# Nanobody variants against an ISLre2 family transposase

The target is an ISLre2 family transposase from Eubacteriales.

Target sequence: MINSIQHFQEQGVKNLTEIFSHYTDDLTKFAEMVYGVTKEVTKLGLSLIKEELESYDELLRKRQDLRKGWYIERRDETKLLTSLGEICYSRTYFHNKETGEYCYLLDRLMGLESHARIS

Starting nanobody, numbered sequentially along the chain: QVQLQESGGGLVQAGGSLRLSCAASGSGPPFPIMGWYRQAPGKQRELVAVIASYATIYADSVKGRFTISRDNAKNTVYLQMDSLRPEDTAVYYCNAIGPSSTDDEYWGQGTQVTVSS

Folding the sequences together gives this model.
Amino acid sequence: MINSIQHFQEQGVKNLTEIFSHYTDDLTKFAEMVYGVTKEVTKLGLSLIKEELESYDELLRKRQDLRKGWYIERRDETKLLTSLGEICYSRTYFHNKETGEYCYLLDRLMGLESHARIS
Amino acid sequence: QVQLQESGGGLVQAGGSLRLSCAASGSGPPFPIMGWYRQAPGKQRELVAVIASYATIYADSVKGRFTISRDNAKNTVYLQMDSLRPEDTAVYYCNAIGPSSTDDEYWGQGTQVTVSS
């Protein structure tokens, strides 16, 4: 998995350089430059948040000792609306065979769930 | 073959600090998940801390006192142990999970940490 910082260094910096080059060629394009810079920075921010969420989900999937009694049912894609925009990320649906409860443990860990209970 | 080598264990007085290191041999991309486990005499091996790219999780008993970190360039994981207590006495084991879908889990030989009262 390529992390968000590495991708920004390889592609984001290139995109920003091109944006400033066009602006330097025509200073009346100041507003277009601001829009382009904002878009690139926002893209990085969303990617960092997605990577954070999926990193915790990976820990929960691979370390059964972090989720005793909970078994993997499936992995789902979902969306989270943030102040930076919408994030599409994967999270794992778990089943507790002792209580019968189903839960996205990532949401519980992050305080994102509205109605789930842990027993 | 990948080998994990722990270092930094030893004898320390209660309230003291130790820093454990675990270096993975071989070349290749960083392990997705690395961590530390411990086993006291007569007890089952238990989680201390795990780290993925950014995410970290700690056992409740060490939260606030221990800090896990990693250096991906050196393929090394660290455990900073502060405010040590006699109940932290155990053999500490390094753990790593490989990137493949096969059963690639690696364990170190362990390093003894002894906290005297």

All structures and binding outcomes here are computed predictions rather than measurements.

## 1. P32A

P32A may make the nanobody a more potent binder than its parent, the starting design. The CDR1 proline only grazes target E58, while alanine lightly touches both E58 and K62. Such marginal contacts hardly explain the gain, though removing the proline may let the loop settle more comfortably. This variant becomes the parent.

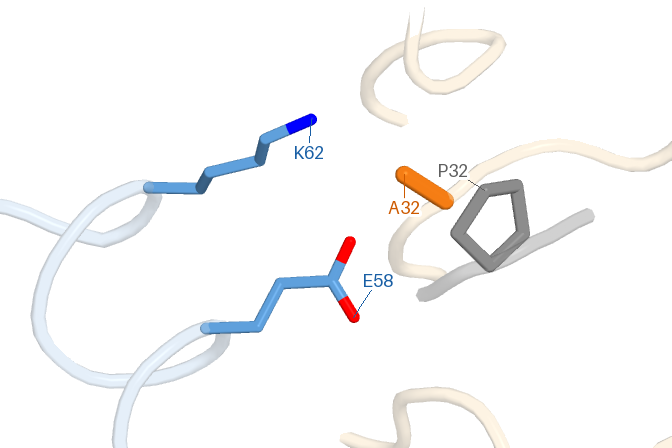
P32A beside target E58 and K62, with the old side chain gray, the new one orange and target residues blue. In every panel, a dashed line is a polar contact in that particular model; the text follows the consensus of the predictions, so the two can differ.

## 2. I51D and I97N

The predicted effect of I51D with I97N is a large reduction in binding. In the parent, I97 of CDR3 rests against target K62 and R63, and I51 of CDR2 just brushes target L59. The variant cannot be placed reliably on the target. Losing nonpolar packing at 97 or disturbing CDR2 with a charge at 51 could each be responsible, and neither replacement is kept.

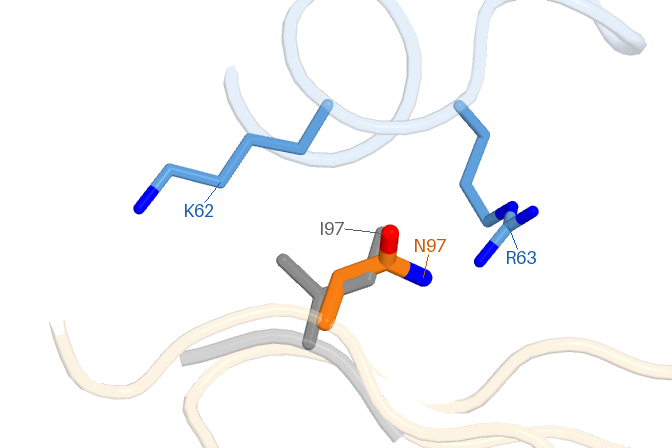
I97N, laid onto the parent's pose, with target K62 and R63.

## 3. I57K and S100F

Modelling suggests that I57K with S100F severely hinders recognition of the target. The parent's I57 sits on a hydrophobic patch of target Y56, L59 and L66, and its S100 makes a backbone hydrogen bond with target K62. Lysine seems a poor match for that patch, but no convincing binding mode emerges, and the bulky phenylalanine may share the blame. The parent stays.

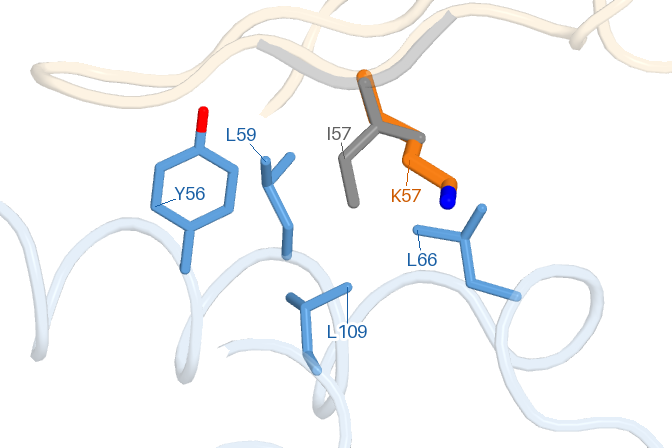
I57K, laid onto the parent's pose, with target Y56, L59 and L66.

## 4. Y54R and S100D

Here Y54R and S100D are modelled together, and they appear to enhance binding. In CDR2, arginine retains the tyrosine's packing against target E51 and adds a salt bridge to E52 and a backbone hydrogen bond to S55. Binder S53 also gains a hydrogen bond to target S55. D100 gives up the backbone bond to target K62 and finds no lasting partner.

A positive charge beside two glutamates is the likelier source of the gain, although the pair does not separate the two effects. Both replacements pass into the new parent.

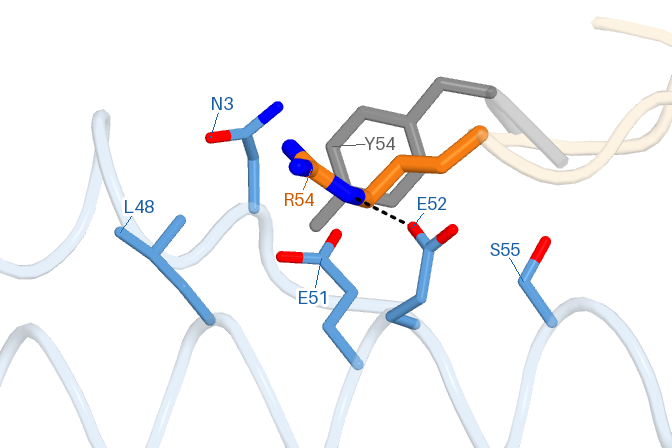
Y54R with target L48, E51, E52 and S55.

## 5. A55V

The A55V variant's predicted binding falls far below the parent's. This CDR2 alanine nestles against target S55, Y56 and L59, with a backbone hydrogen bond to S55. Valine contacts target E52, S55 and Y56 but loses L59 and the backbone bond, and the hydrogen bond from binder S53 goes too. The branched side chain probably keeps the loop from seating closely on the helix. Alanine is retained.

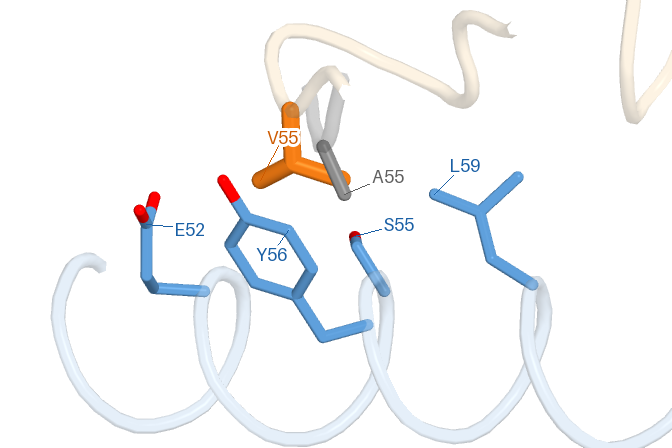
A55V with target E52, S55, Y56 and L59.

## 6. R54Q

R54Q is expected to leave the nanobody about as potent as the parent. Glutamine preserves the packing on target E51 and the backbone bond to S55, and trades the salt bridge with E52 for a hydrogen bond. A long polar donor therefore seems sufficient here, even without a charge. The parent keeps R54.

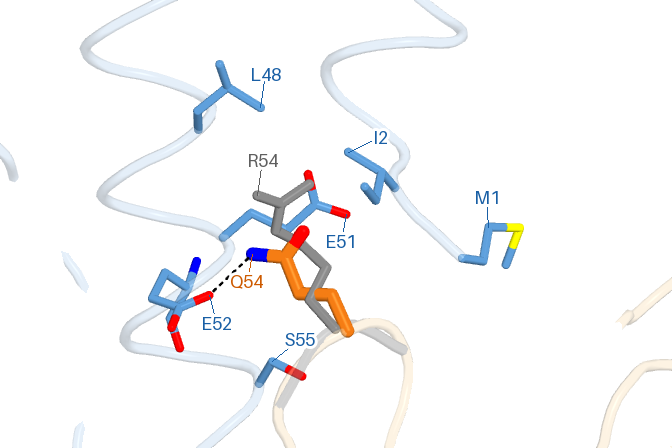
R54Q with target L48, E51, E52 and S55.

## 7. S53E

Judged against the parent, the computed effect of S53E is neutral. The CDR2 serine hydrogen bonds to target S55, whereas glutamate only skims it. That bond apparently contributes little, which suggests that its loss was not the main trouble with A55V. The replacement is not carried forward.

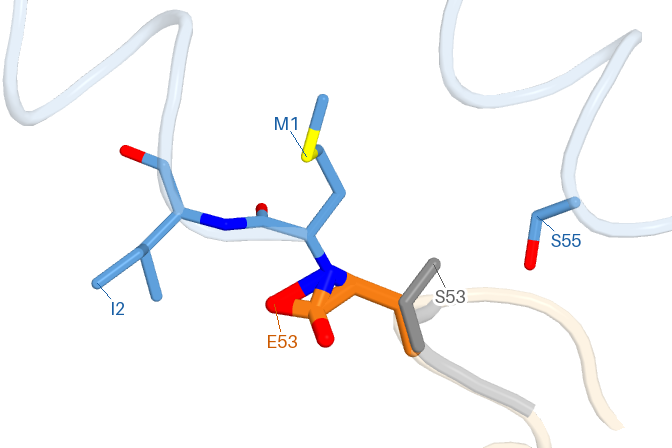
S53E with target M1, I2 and S55.

## 8. I33V

The model suggests that I33V has little effect on recognition. Both side chains reach from CDR1 to lie against target L59, K62 and R63. Valine is a carbon shorter but still branched and nonpolar, and it seems to cover the leucine and the aliphatic stems of the basic residues adequately. I33 stays.

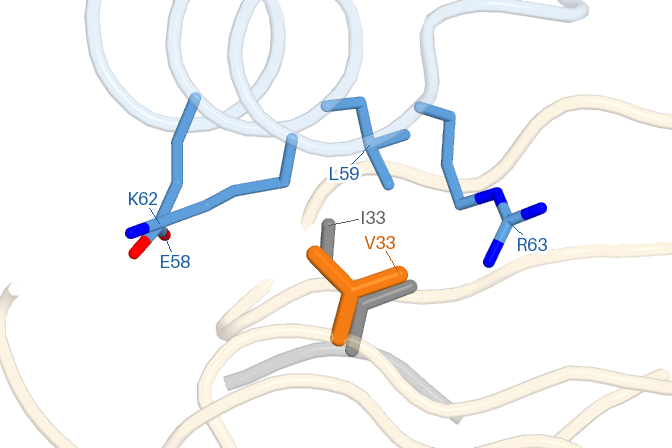
I33V with target L59, K62 and R63.

## 9. I57V

When I57V is modelled, it appears to leave binding essentially unchanged. Isoleucine spans target Y56, L59 and L66, while valine holds on to L66 alone. Full coverage of the patch may matter less than having a nonpolar group at this CDR2 position. The parent is unchanged.

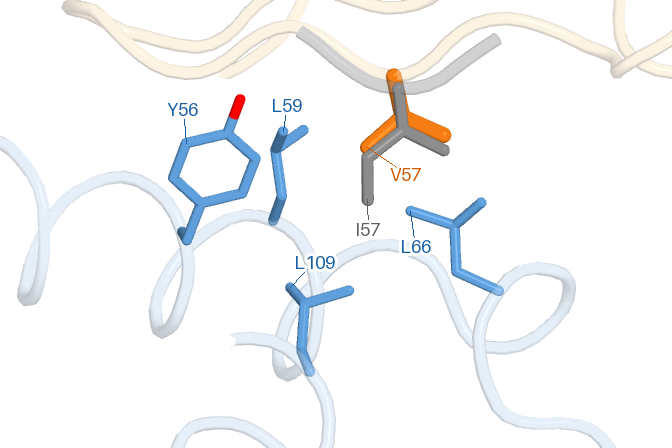
I57V with target Y56, L59 and L66.

## 10. A55W and T56L

The variant carrying A55W and T56L greatly underperforms the parent in predicted binding. Tryptophan lies against target E52, S55 and Y56, hydrogen bonding to S55 and the E52 backbone, and binder R54 gains packing on target E52. Yet position 55 loses target L59, and binder S53 loses its hydrogen bond. L56 makes no persistent contact, whereas T56 had a backbone bond to target Y56.

The new contacts may simply reflect a displaced loop. That would agree with A55V, though T56L could also contribute. Both are dropped.

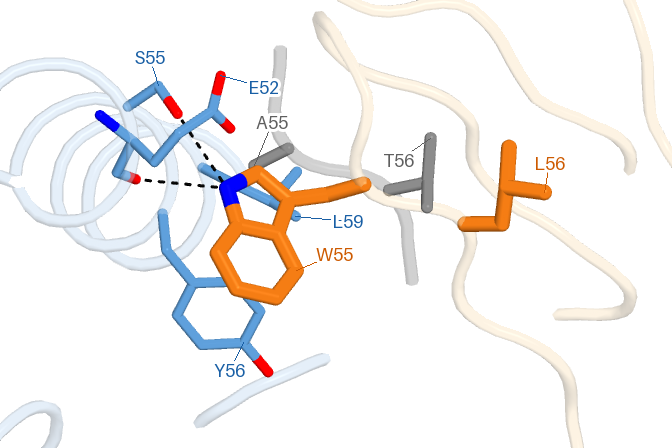
A55W and T56L with target E52, S55, Y56 and L59.

## 11. I33K

I33K is predicted to make the nanobody far less potent than the parent. Isoleucine fits against target L59, K62 and R63, but the lysine variant has no dependable pose from which to read contacts. Plausibly, a positive charge is unwelcome beside a leucine and two basic residues. The parent keeps isoleucine.

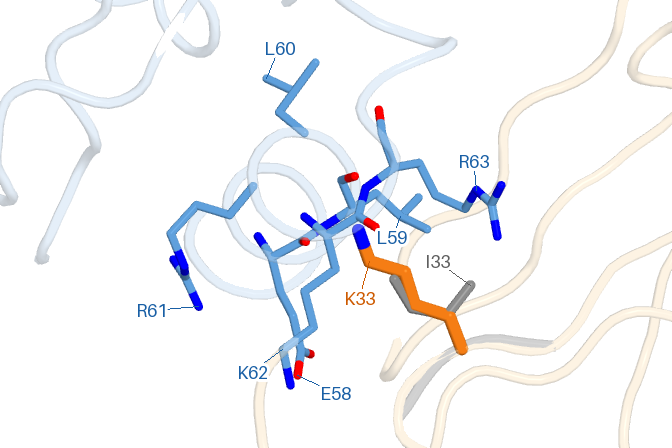
I33K, laid onto the parent's pose, with target L59, K62 and R63.

## 12. I33G

The computed effect of I33G is a steep reduction in binding. Of the isoleucine's packing against target L59, K62 and R63, only a faint touch on R63 survives. The damage also spreads: binder Y37 no longer packs against target R63, and binder E105 loses its salt bridge to it. Since valine is tolerated, nonpolar bulk at 33 probably helps hold that arginine in place for its other partners. The variant is set aside.

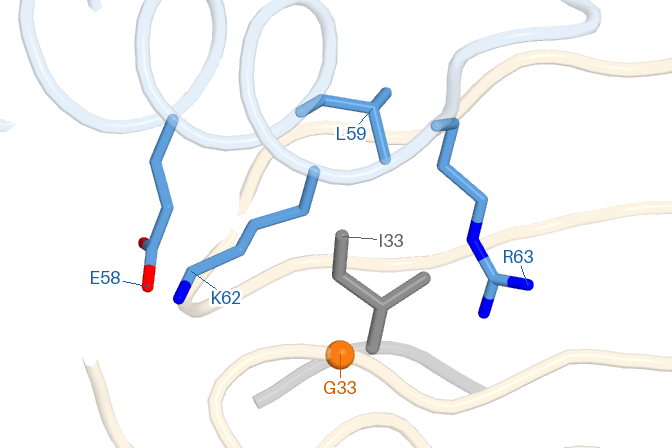
I33G with target L59, K62 and R63.

## 13. D103N

Modelling suggests that D103N does not appreciably affect recognition. The CDR3 aspartate packs against target K62 and forms a salt bridge with it, while asparagine makes only glancing contact. The ion pair seems dispensable, perhaps because it barely repays the cost of shedding water. D103 remains in the parent.

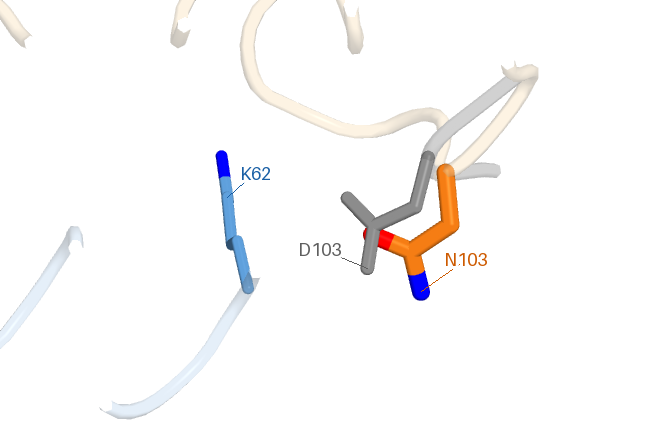
D103N with target K62.

## 14. S53N

The replacement modelled here is S53N, and it appears to enhance binding. Where serine hydrogen bonds to target S55, asparagine hydrogen bonds to target E51 and packs against it. Its longer reach and amide donor may suit that carboxylate, to which the glutamate of S53E could not ordinarily donate a bond.

Binder A55 meanwhile loses its backbone bond to target S55 and its packing on L59. Those losses alone therefore cannot explain the earlier results at 55, leaving crowding the likelier cause. This variant becomes the parent.

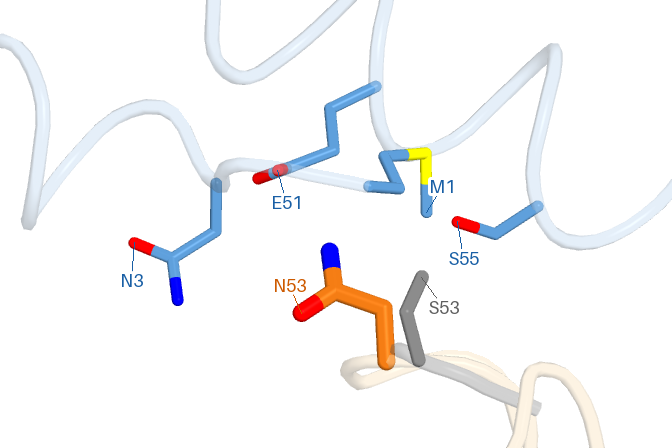
S53N with target E51 and S55.

## 15. D103R

In predicted binding, the D103R variant trails the parent by a wide margin. It replaces the acidic partner of target K62 with another positive charge, and no trustworthy arrangement of the complex results. Because neutral asparagine is tolerated, repulsion or added bulk is a better explanation than the missing salt bridge. Aspartate is kept.

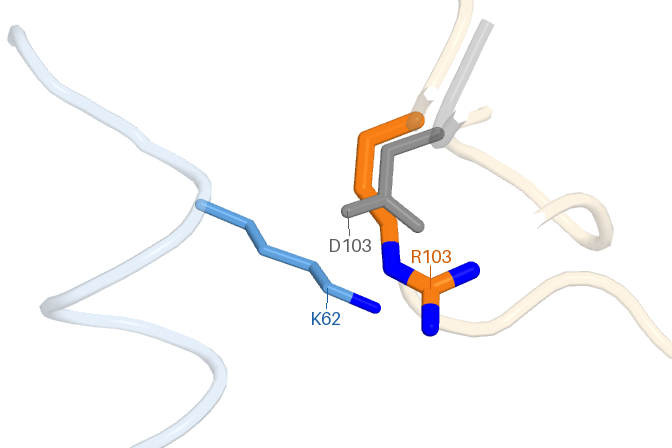
D103R, laid onto the parent's pose, with target K62.

## 16. N95Y

N95Y is expected to render the nanobody much less potent than the parent. N95, at the base of CDR3, hydrogen bonds to target R63, which binder I33, Y37, I97 and E105 also surround. The variant's position on the target is uncertain, but a tyrosine ring would plausibly break that bond and crowd the site. The parent stands.

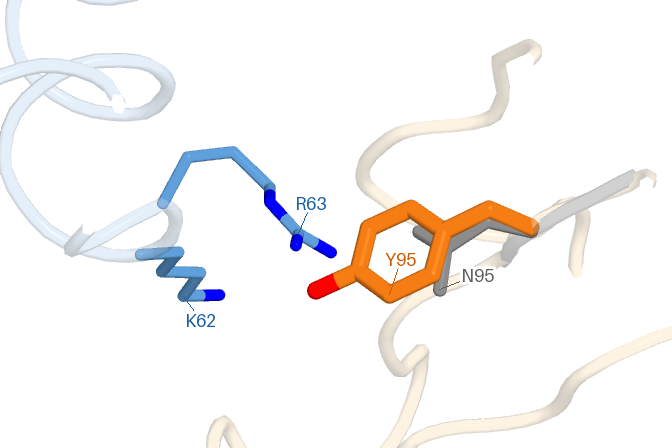
N95Y, laid onto the parent's pose, with target K62 and R63.

## The resulting design

The best design is variant 14, which carries P32A, S53N, Y54R and S100D. It is predicted to bind far better than the starting nanobody, and its interface is modelled with confidence.

Final sequence: QVQLQESGGGLVQAGGSLRLSCAASGSGPPFAIMGWYRQAPGKQRELVAVIANRATIYADSVKGRFTISRDNAKNTVYLQMDSLRPEDTAVYYCNAIGPDSTDDEYWGQGTQVTVSS

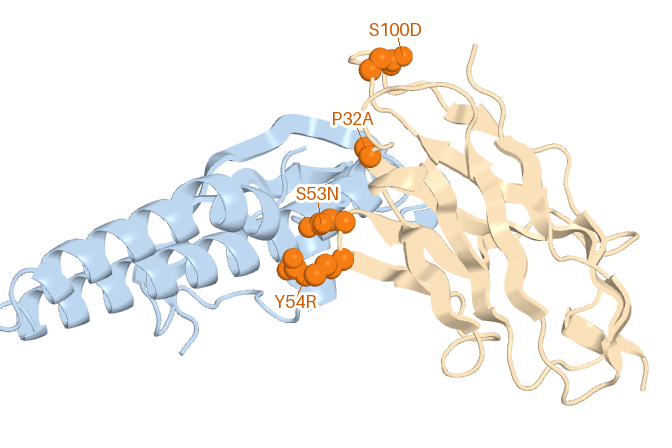
The final complex, with the target pale blue, the binder pale orange and the side chains that differ from the start as orange spheres.

## What the predictions favor

The predictions favor medium-sized nonpolar side chains over the helical face bearing target Y56, L59 and L66. Isoleucine or valine serves at binder positions 33 and 57, supported by binder L47, V50 and A52. Target R63 is enclosed by packing from binder I33 and I97, hydrogen bonds from Y37 and N95, and a salt bridge from E105, an arrangement that seems worth preserving.

Toward target E51 and E52, they favor hydrogen bond donors on the binder: asparagine at 53, and arginine or glutamine at 54. Alanine is preferred to larger residues at binder position 55 and to proline at 32. Opposite target K62, position 103 accepts aspartate or asparagine.

They disfavor positive charge at binder positions 33 and 103, removal of the side chain at 33, and extra bulk at 55 or 95. Lysine at 57 and asparagine at 97 are also suspect, though each was tried only alongside another replacement.